Researcher: The surface this binder covers is a mostly helical patch, with adjoining loops, on a tetratricopeptide repeat protein from Helicobacter pylori. The design is a minibinder of 91 residues.

The target sequence is: GVLYQKGEGVEKDLTKAAYFYSKACDLKYGGGCGNLGVLYQKGEGVEKDLTKAAYFYSKACELKESFGCGALAVLYINGQGVEKDLTKADQYISKACKLGDQEACEVLKEK

The starting binder is: SKENSEKLNEFYDKFEEYMERVEDIYDKEEYSEEELEILKSTRENFKELVPELRELAEEDPDNYQVREMLRFIRILVKMMRKKIEEAEAAQ

The two are predicted to dock like this:
Amino acid sequence: GVLYQKGEGVEKDLTKAAYFYSKACDLKYGGGCGNLGVLYQKGEGVEKDLTKAAYFYSKACELKESFGCGALAVLYINGQGVEKDLTKADQYISKACKLGDQEACEVLKEK
Amino acid sequence: SKENSEKLNEFYDKFEEYMERVEDIYDKEEYSEEELEILKSTRENFKELVPELRELAEEDPDNYQVREMLRFIRILVKMMRKKIEEAEAAQ
Repeated sequence: GVLYQKGEGVEKDLTKAAYFYSKACDLKYGGGCGNLGVLYQKGEGVEKDLTKAAYFYSKACELKESFGCGALAVLYINGQGVEKDLTKADQYISKACKLGDQEACEVLKEK
Repeated sequence: SKENSEKLNEFYDKFEEYMERVEDIYDKEEYSEEELEILKSTRENFKELVPELRELAEEDPDNYQVREMLRFIRILVKMMRKKIEEAEAAQ
């Protein structure tokens, strides 16, 4: 998802957002894991780290958050923070579809 | 805006304060009477944030941070209620 990221004062807000999402993820809120993954992917409020982004997207997907599954698939497609692996990408797209991501379902139909 | 940013920072600060009260005890299987009281009072503190977050979300409906905070706080209040009920049933 898209996160708030305007102006120089916004970075303090993103540091606090990272804390919030980290605690939410610890408590098994998949939306927290997914949004923390986005912060690591972009380097917002935390130092950019694509390996951590992949990790938190994986946690979100495990917690049945379809966004996490789709974001992780993109990382596998591009070899970002993980070794490129189109087979794993397809597996995560399928998982996103099963979780109700209609766009992921359409991607699978085009195969 | 600066005003919405300040309100959001205030909610993040309260969240941090309340979370620090319970993070060391939250995952325990059994609670002392003191620990259970901490869970109960802190749950009430989290619950008090809900109407304020709802109002902020209505004022700025495109603010993803506020919407995520509201959604999680509602879930957390329910999770804490369940933990408290389970602990009381075990006594």

Modeller: That patch mixes aromatic and aliphatic side chains, including Tyr19, Phe20, Leu27 and Tyr29, with charged ones such as Lys16 and Lys23. The binder meets it mainly through helices 1 and 3. All structures and outcomes here come from computational prediction, and none is confirmed by experiment.

Researcher: What does Met69Ala do in the binder's helix 3?

Modeller: It ranks higher and becomes the running best. Alanine still rests against target Phe20, as methionine does. Nearby, binder Asp13 gains packing on target Lys16, while binder Asn9 loses its hydrogen bond to target Asp13. A small side chain may let the helices settle more comfortably around Phe20.

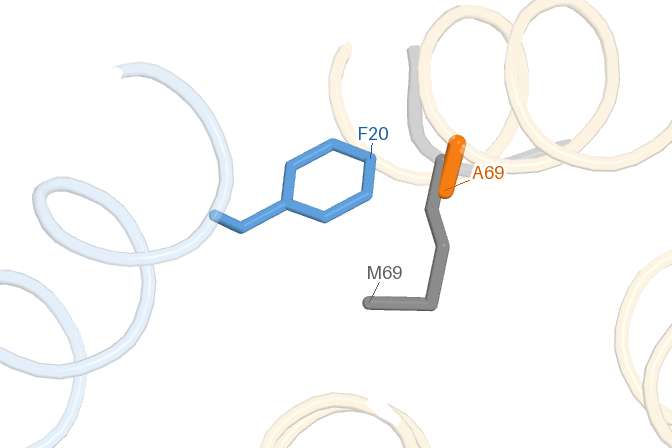
Binder Met69Ala beside target Phe20, with the old side chain gray, the new one orange and target residues blue. Each close-up shows one of several predicted models, with close polar atoms joined by dashes; the text goes by what most predictions agree on, which may be fewer bonds.

Researcher: And Glu23Ala, in the loop after helix 1?

Modeller: The ranking is essentially unchanged, so the running best stays. The salt bridge to target Lys23 disappears, and alanine makes no lasting contact. Exposed charge pairs often contribute little because water competes for both partners, which may apply here.

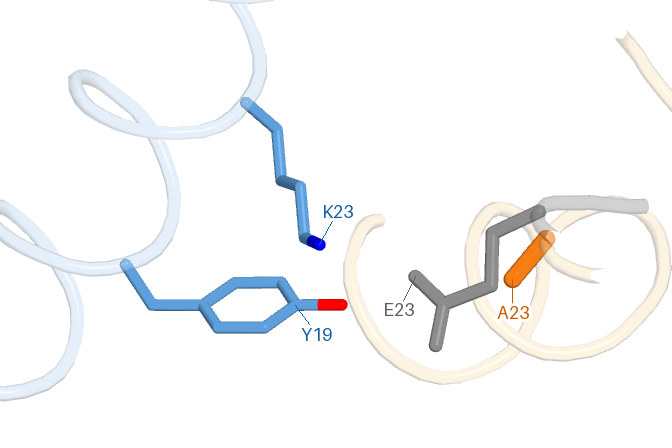
Binder Glu23Ala with target Tyr19 and Lys23.

Researcher: How about Met19Tyr, Glu55Ala and Ile75Phe together?

Modeller: This candidate ranks about level and is set aside. Binder Tyr19 keeps methionine's contact with target Lys23 and reaches Leu27. Binder Phe75 adds target Lys28 to the existing Tyr29 contact, and binder Arg71 gains a hydrogen bond to that tyrosine. Position 55, in helix 2, has no steady contact either way. Touching more surface brings no net predicted benefit.

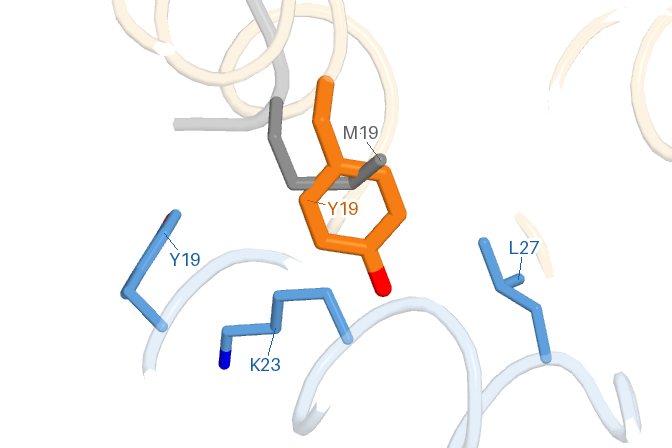
Binder Met19Tyr with target Tyr19, Lys23 and Leu27.

Researcher: What happens with Phe72Leu in helix 3?

Modeller: It is predicted to impair binding severely. The binder's phenylalanine spans target Phe20, Ala24, Leu27 and Tyr29, whereas leucine misses Leu27. Binder Met19 picks up Leu27 and the Asn9 hydrogen bond returns, without making up the loss. I infer that the broad ring fills this hydrophobic site better than a shorter, branched chain.

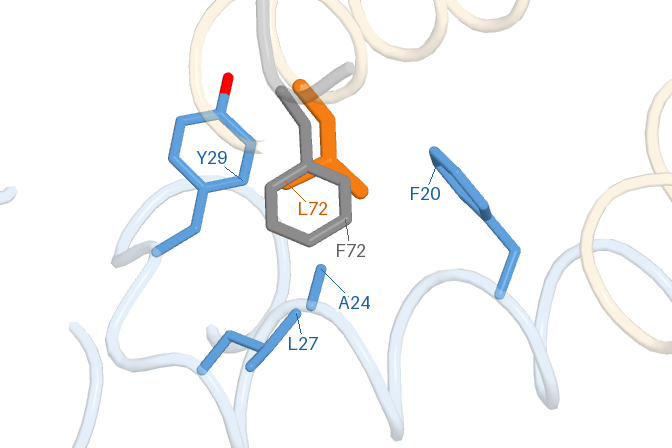
Binder Phe72Leu among target Phe20, Ala24, Leu27 and Tyr29.

Researcher: What about Tyr12Arg in helix 1?

Modeller: That ranks far lower. The binder's tyrosine lies against target Lys16, Ala17 and Phe20. Arginine loses Phe20, and the binder shifts on the target. Removing aromatic packing and placing a positive charge beside Lys16 could both contribute.

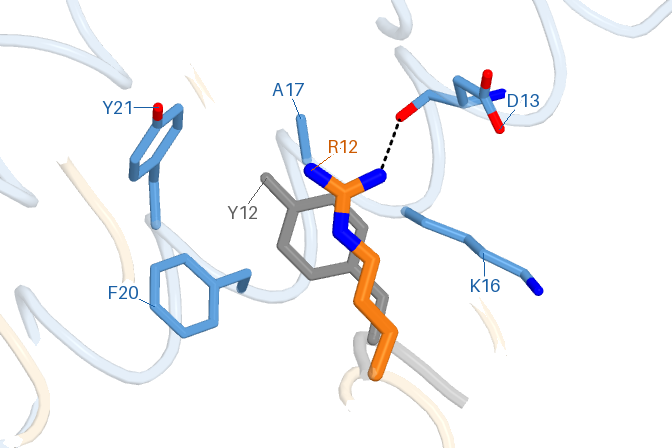
Binder Tyr12Arg with target Asp13, Lys16, Ala17, Phe20 and Tyr21.

Researcher: Does Tyr64Val in helix 3 change anything?

Modeller: The ranking hardly moves, and tyrosine stays. Its ring rests on target Asn35, while valine has no persistent partner, suggesting that this contact contributes little.

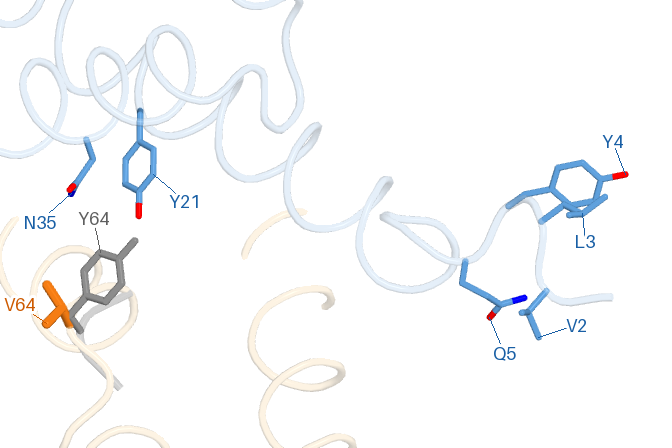
Binder Tyr64Val with nearby target residues, including Tyr21 and Asn35.

Researcher: How do Met19Tyr, Arg71Lys and Ile75Phe fare as a group?

Modeller: They leave predicted binding about where it is, so none is kept. The new rings again reach target Leu27 and Lys28, but binder Lys71 only grazes target Tyr29, where arginine packs. Binder Glu68 moves its hydrogen bond from Tyr29 to target Asn35, and binder Asp13 loses its packing on target Lys16. The gains and losses may cancel.

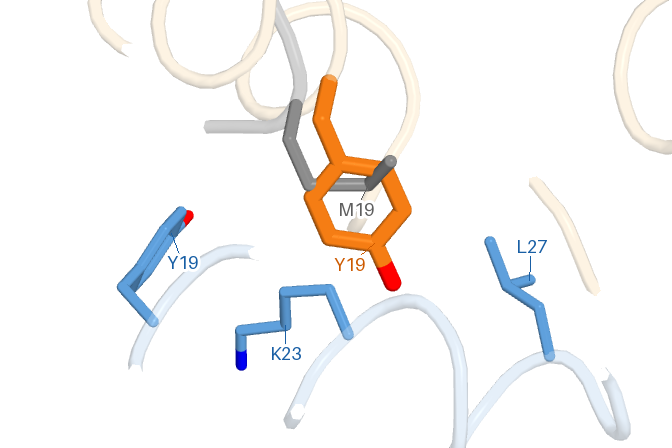
Binder Met19Tyr beside target Tyr19, Lys23 and Leu27.

Researcher: What comes of Phe11Trp, Asp13Phe and Phe15Met, all in helix 1?

Modeller: The candidate ranks much lower. Binder Trp11 preserves contact with target Phe20, but Phe13 gives up aspartate's salt bridge and packing with target Lys16. Binder Met15 retains only Phe20, where phenylalanine also covers target Tyr19 and Lys23. Either loss could matter, and the combination prevents assigning blame.

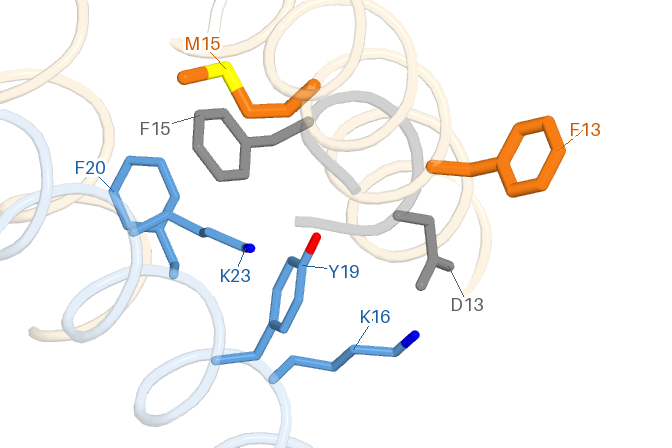
Binder Phe15Met and Asp13Phe with target Lys16, Tyr19, Phe20 and Lys23.

Researcher: And Ala69Leu?

Modeller: Leucine ranks lower, so alanine remains. It touches target Tyr21 as well as Phe20, yet binder Asp13 stops packing on target Lys16 and the binder's Asn9 hydrogen bond returns. That resembles the arrangement with methionine, suggesting that bulk here holds the helices in a less favorable position.

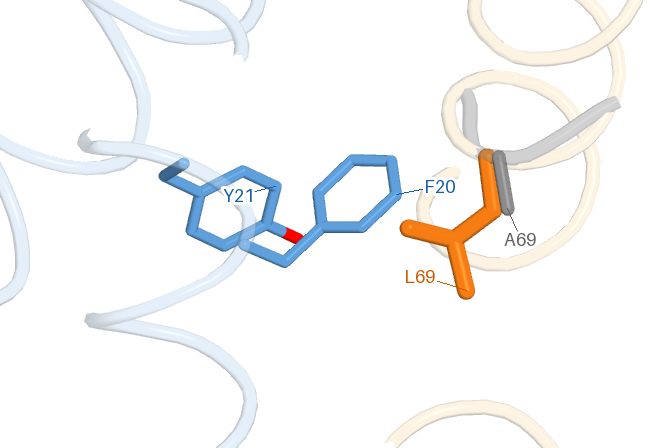
Binder Ala69Leu with target Phe20 and Tyr21.

Researcher: What do Ser5Ala, Phe15Ile and Gln65Met do?

Modeller: Together they are predicted to impair binding greatly. Binder position 5 only brushes target Asp13 in either form. In helix 3, Met65 packs against target Asp13, Leu14 and Ala17, where glutamine makes only glancing contacts. However, binder Ile15 loses target Tyr19 and Lys23, binder Phe11 leaves Phe20, and binder Asp13 loses its packing on Lys16. Losing the Phe15 ring is again a plausible cause, though it is not isolated.

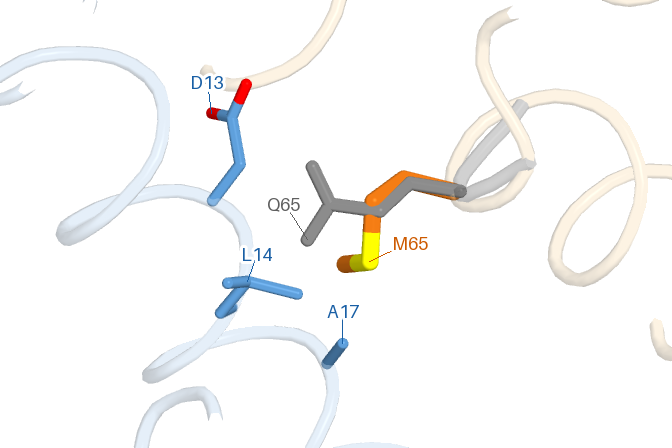
Binder Gln65Met with target Asp13, Leu14 and Ala17, the old binder overlaid on the new pose.

Researcher: What about Tyr64Phe, Gln65Asp and Arg71Lys in helix 3?

Modeller: This candidate ranks higher, and all three substitutions enter the running best. Binder Phe64 and Lys71 preserve packing on target Asn35 and Tyr29, respectively. Asp65 replaces glutamine's faint contacts with a salt bridge and packing against target Lys12, plus a hydrogen bond to target Tyr21. Binder Glu68 also gains a hydrogen bond to Asn35. A carboxylate suits those lysine and hydroxyl partners, but the predicted gain belongs to the group.

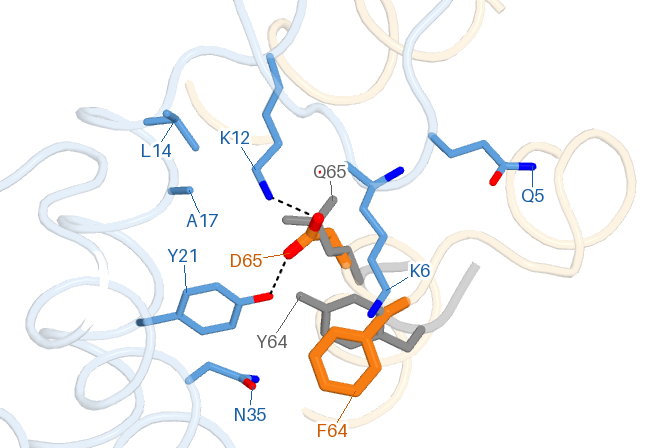
Binder Gln65Asp and Tyr64Phe with target residues including Lys12, Tyr21 and Asn35.

Researcher: How does that design respond to Tyr12Arg, Glu33Lys and Arg74Glu?

Modeller: It ranks far lower, and the prediction finds no reliable placement for the binder, so new contacts cannot be described. Binder Glu33 in helix 2 and Arg74 in helix 3 have no steady target contacts beforehand. Suspicion therefore falls on losing Tyr12 from target Lys16, Ala17 and Phe20.

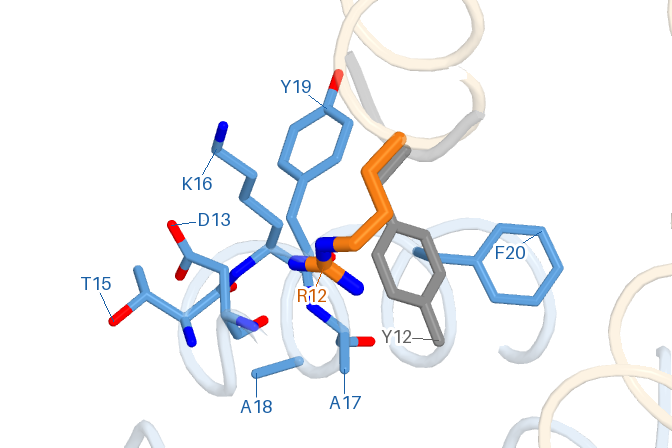
Binder Tyr12Arg overlaid on the earlier design's pose, with target residues including Lys16, Ala17 and Phe20.

Researcher: And Tyr12Arg alone in this running best?

Modeller: Predicted binding is again badly impaired, with no trustworthy bound arrangement. This substitution is thus enough by itself. The added polar contacts on helix 3 apparently cannot compensate for the tyrosine's packing.

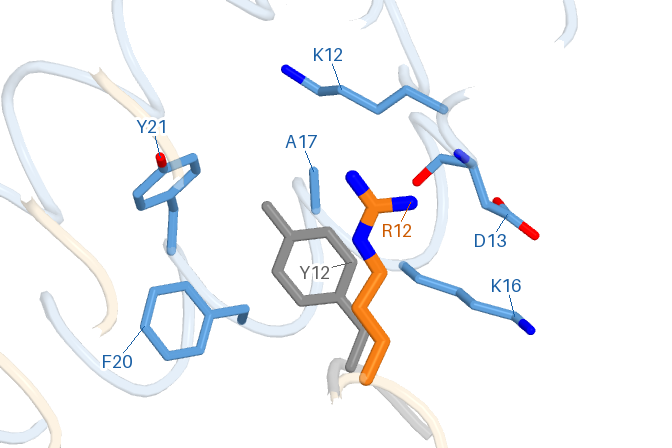
Binder Tyr12Arg superimposed on the earlier design's pose, with target Lys12, Asp13, Lys16, Ala17, Phe20 and Tyr21.

Researcher: What if Tyr12Arg comes with Glu58Ala and Lys82Glu?

Modeller: That also ranks far lower, and the binder's placement remains uncertain. Binder Glu58 in helix 2 and Lys82 in helix 3 have no regular target partners in the running best, and changing them does not offset the loss of Tyr12.

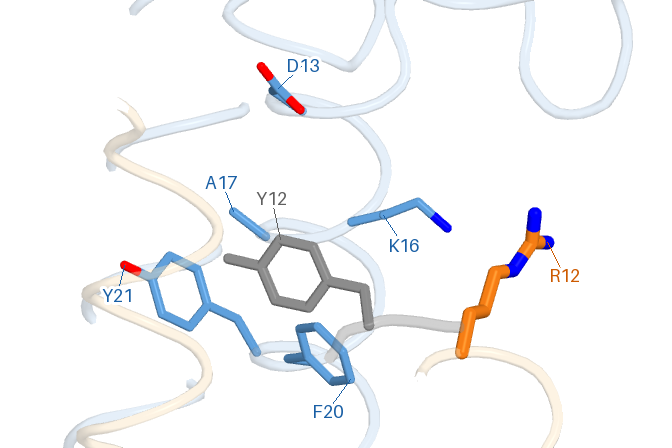
Binder Tyr12Arg near target Asp13, Lys16, Ala17, Phe20 and Tyr21.

Researcher: How do Glu23Ala, Phe64His and Ala69Met compare?

Modeller: They come out roughly even with the running best, which stays. Binder Ala23 loses the salt bridge to target Lys23, His64 adds a hydrogen bond to its packing on target Asn35, and Met69 still touches target Phe20. Binder Glu20 gains a hydrogen bond to target Tyr19, while binder Phe11 leaves Phe20. Any cost of methionine may be offset here, so the preference for alanine could depend on its surroundings.

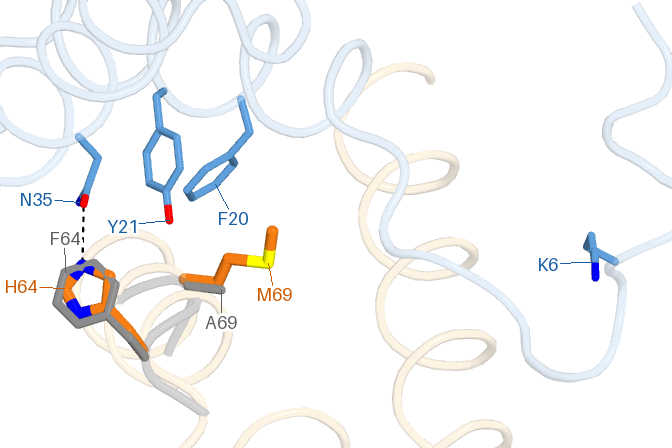
Binder Phe64His and Ala69Met with target Lys6, Phe20, Tyr21 and Asn35.

Researcher: What does Asp65Gly do?

Modeller: It is predicted to impair binding. Glycine loses the interactions with target Lys12 and scarcely reaches Tyr21. Hydrogen bonds from binder Asn9 to the target Glu11 backbone and from binder Glu68 to target Asn35 also disappear. This supports a role for the aspartate, although glycine may also loosen the helix.

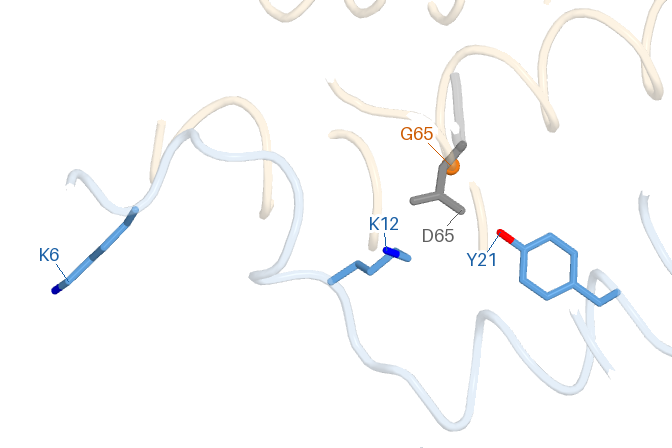
Binder Asp65Gly with target Lys6, Lys12 and Tyr21.

Researcher: And Lys2Leu, Glu20Ser and Asp65Val?

Modeller: The ranking drops sharply. Binder position 2 has no steady contact either way, and Ser20 loses glutamate's faint touch on target Tyr19. Binder Val65 can form neither the salt bridge to target Lys12 nor the hydrogen bond to Tyr21. Binder Asn9 also loses its hydrogen bonds to the backbone of target Glu11 and Asp13. Losing the carboxylate probably contributes, but the other substitutions may share responsibility.

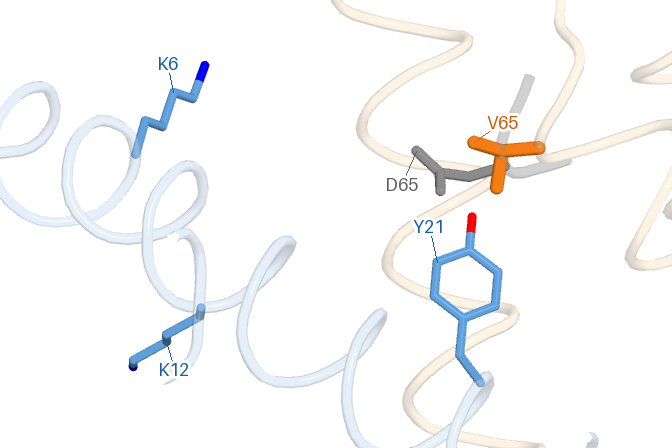
Binder Asp65Val with target Lys6, Lys12 and Tyr21.

Researcher: Which design is best overall?

Modeller: The one carrying Tyr64Phe, Gln65Asp, Met69Ala and Arg71Lys. It ranks higher than the starting binder, and its interface is predicted with confidence.

Its sequence is: SKENSEKLNEFYDKFEEYMERVEDIYDKEEYSEEELEILKSTRENFKELVPELRELAEEDPDNFDVREALKFIRILVKMMRKKIEEAEAAQ

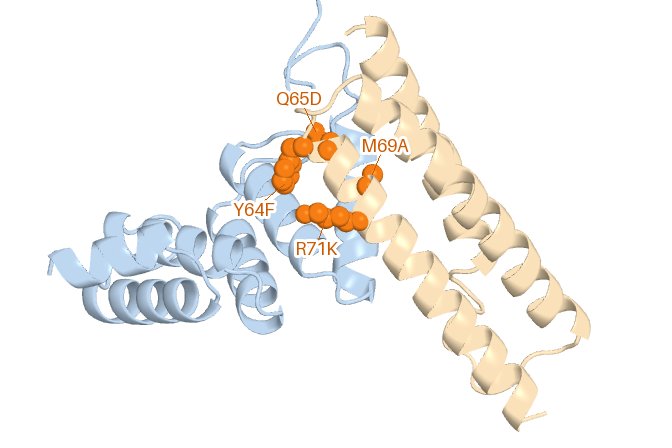
The final complex, with the target pale blue, the binder pale orange and side chains that differ from the start as orange spheres.

Researcher: What does this target want from a binder?

Modeller: The predictions favor aromatic side chains around target Phe20. Binder Tyr12 covers it along with Lys16 and Ala17, and binder Phe72 extends across Ala24, Leu27 and Tyr29. Binder Phe15, reaching target Tyr19 and Lys23, also looks worth keeping, though that evidence comes only from combined substitutions.

Beside those rings, they favor a small residue at binder position 69 and aspartate at 65, facing target Lys12 and Tyr21. Binder Asp13 pairs with target Lys16 and may help too. Binder positions 23 and 64 are more tolerant, and larger rings at 19 and 75 show no net benefit in the combinations tried.

The predictions argue against arginine at binder position 12, leucine at 72 or 69, and removing the carboxylate at 65. They favor preserving the aromatic packing and placing acidic groups where they meet well-positioned partners, as Asp65 does.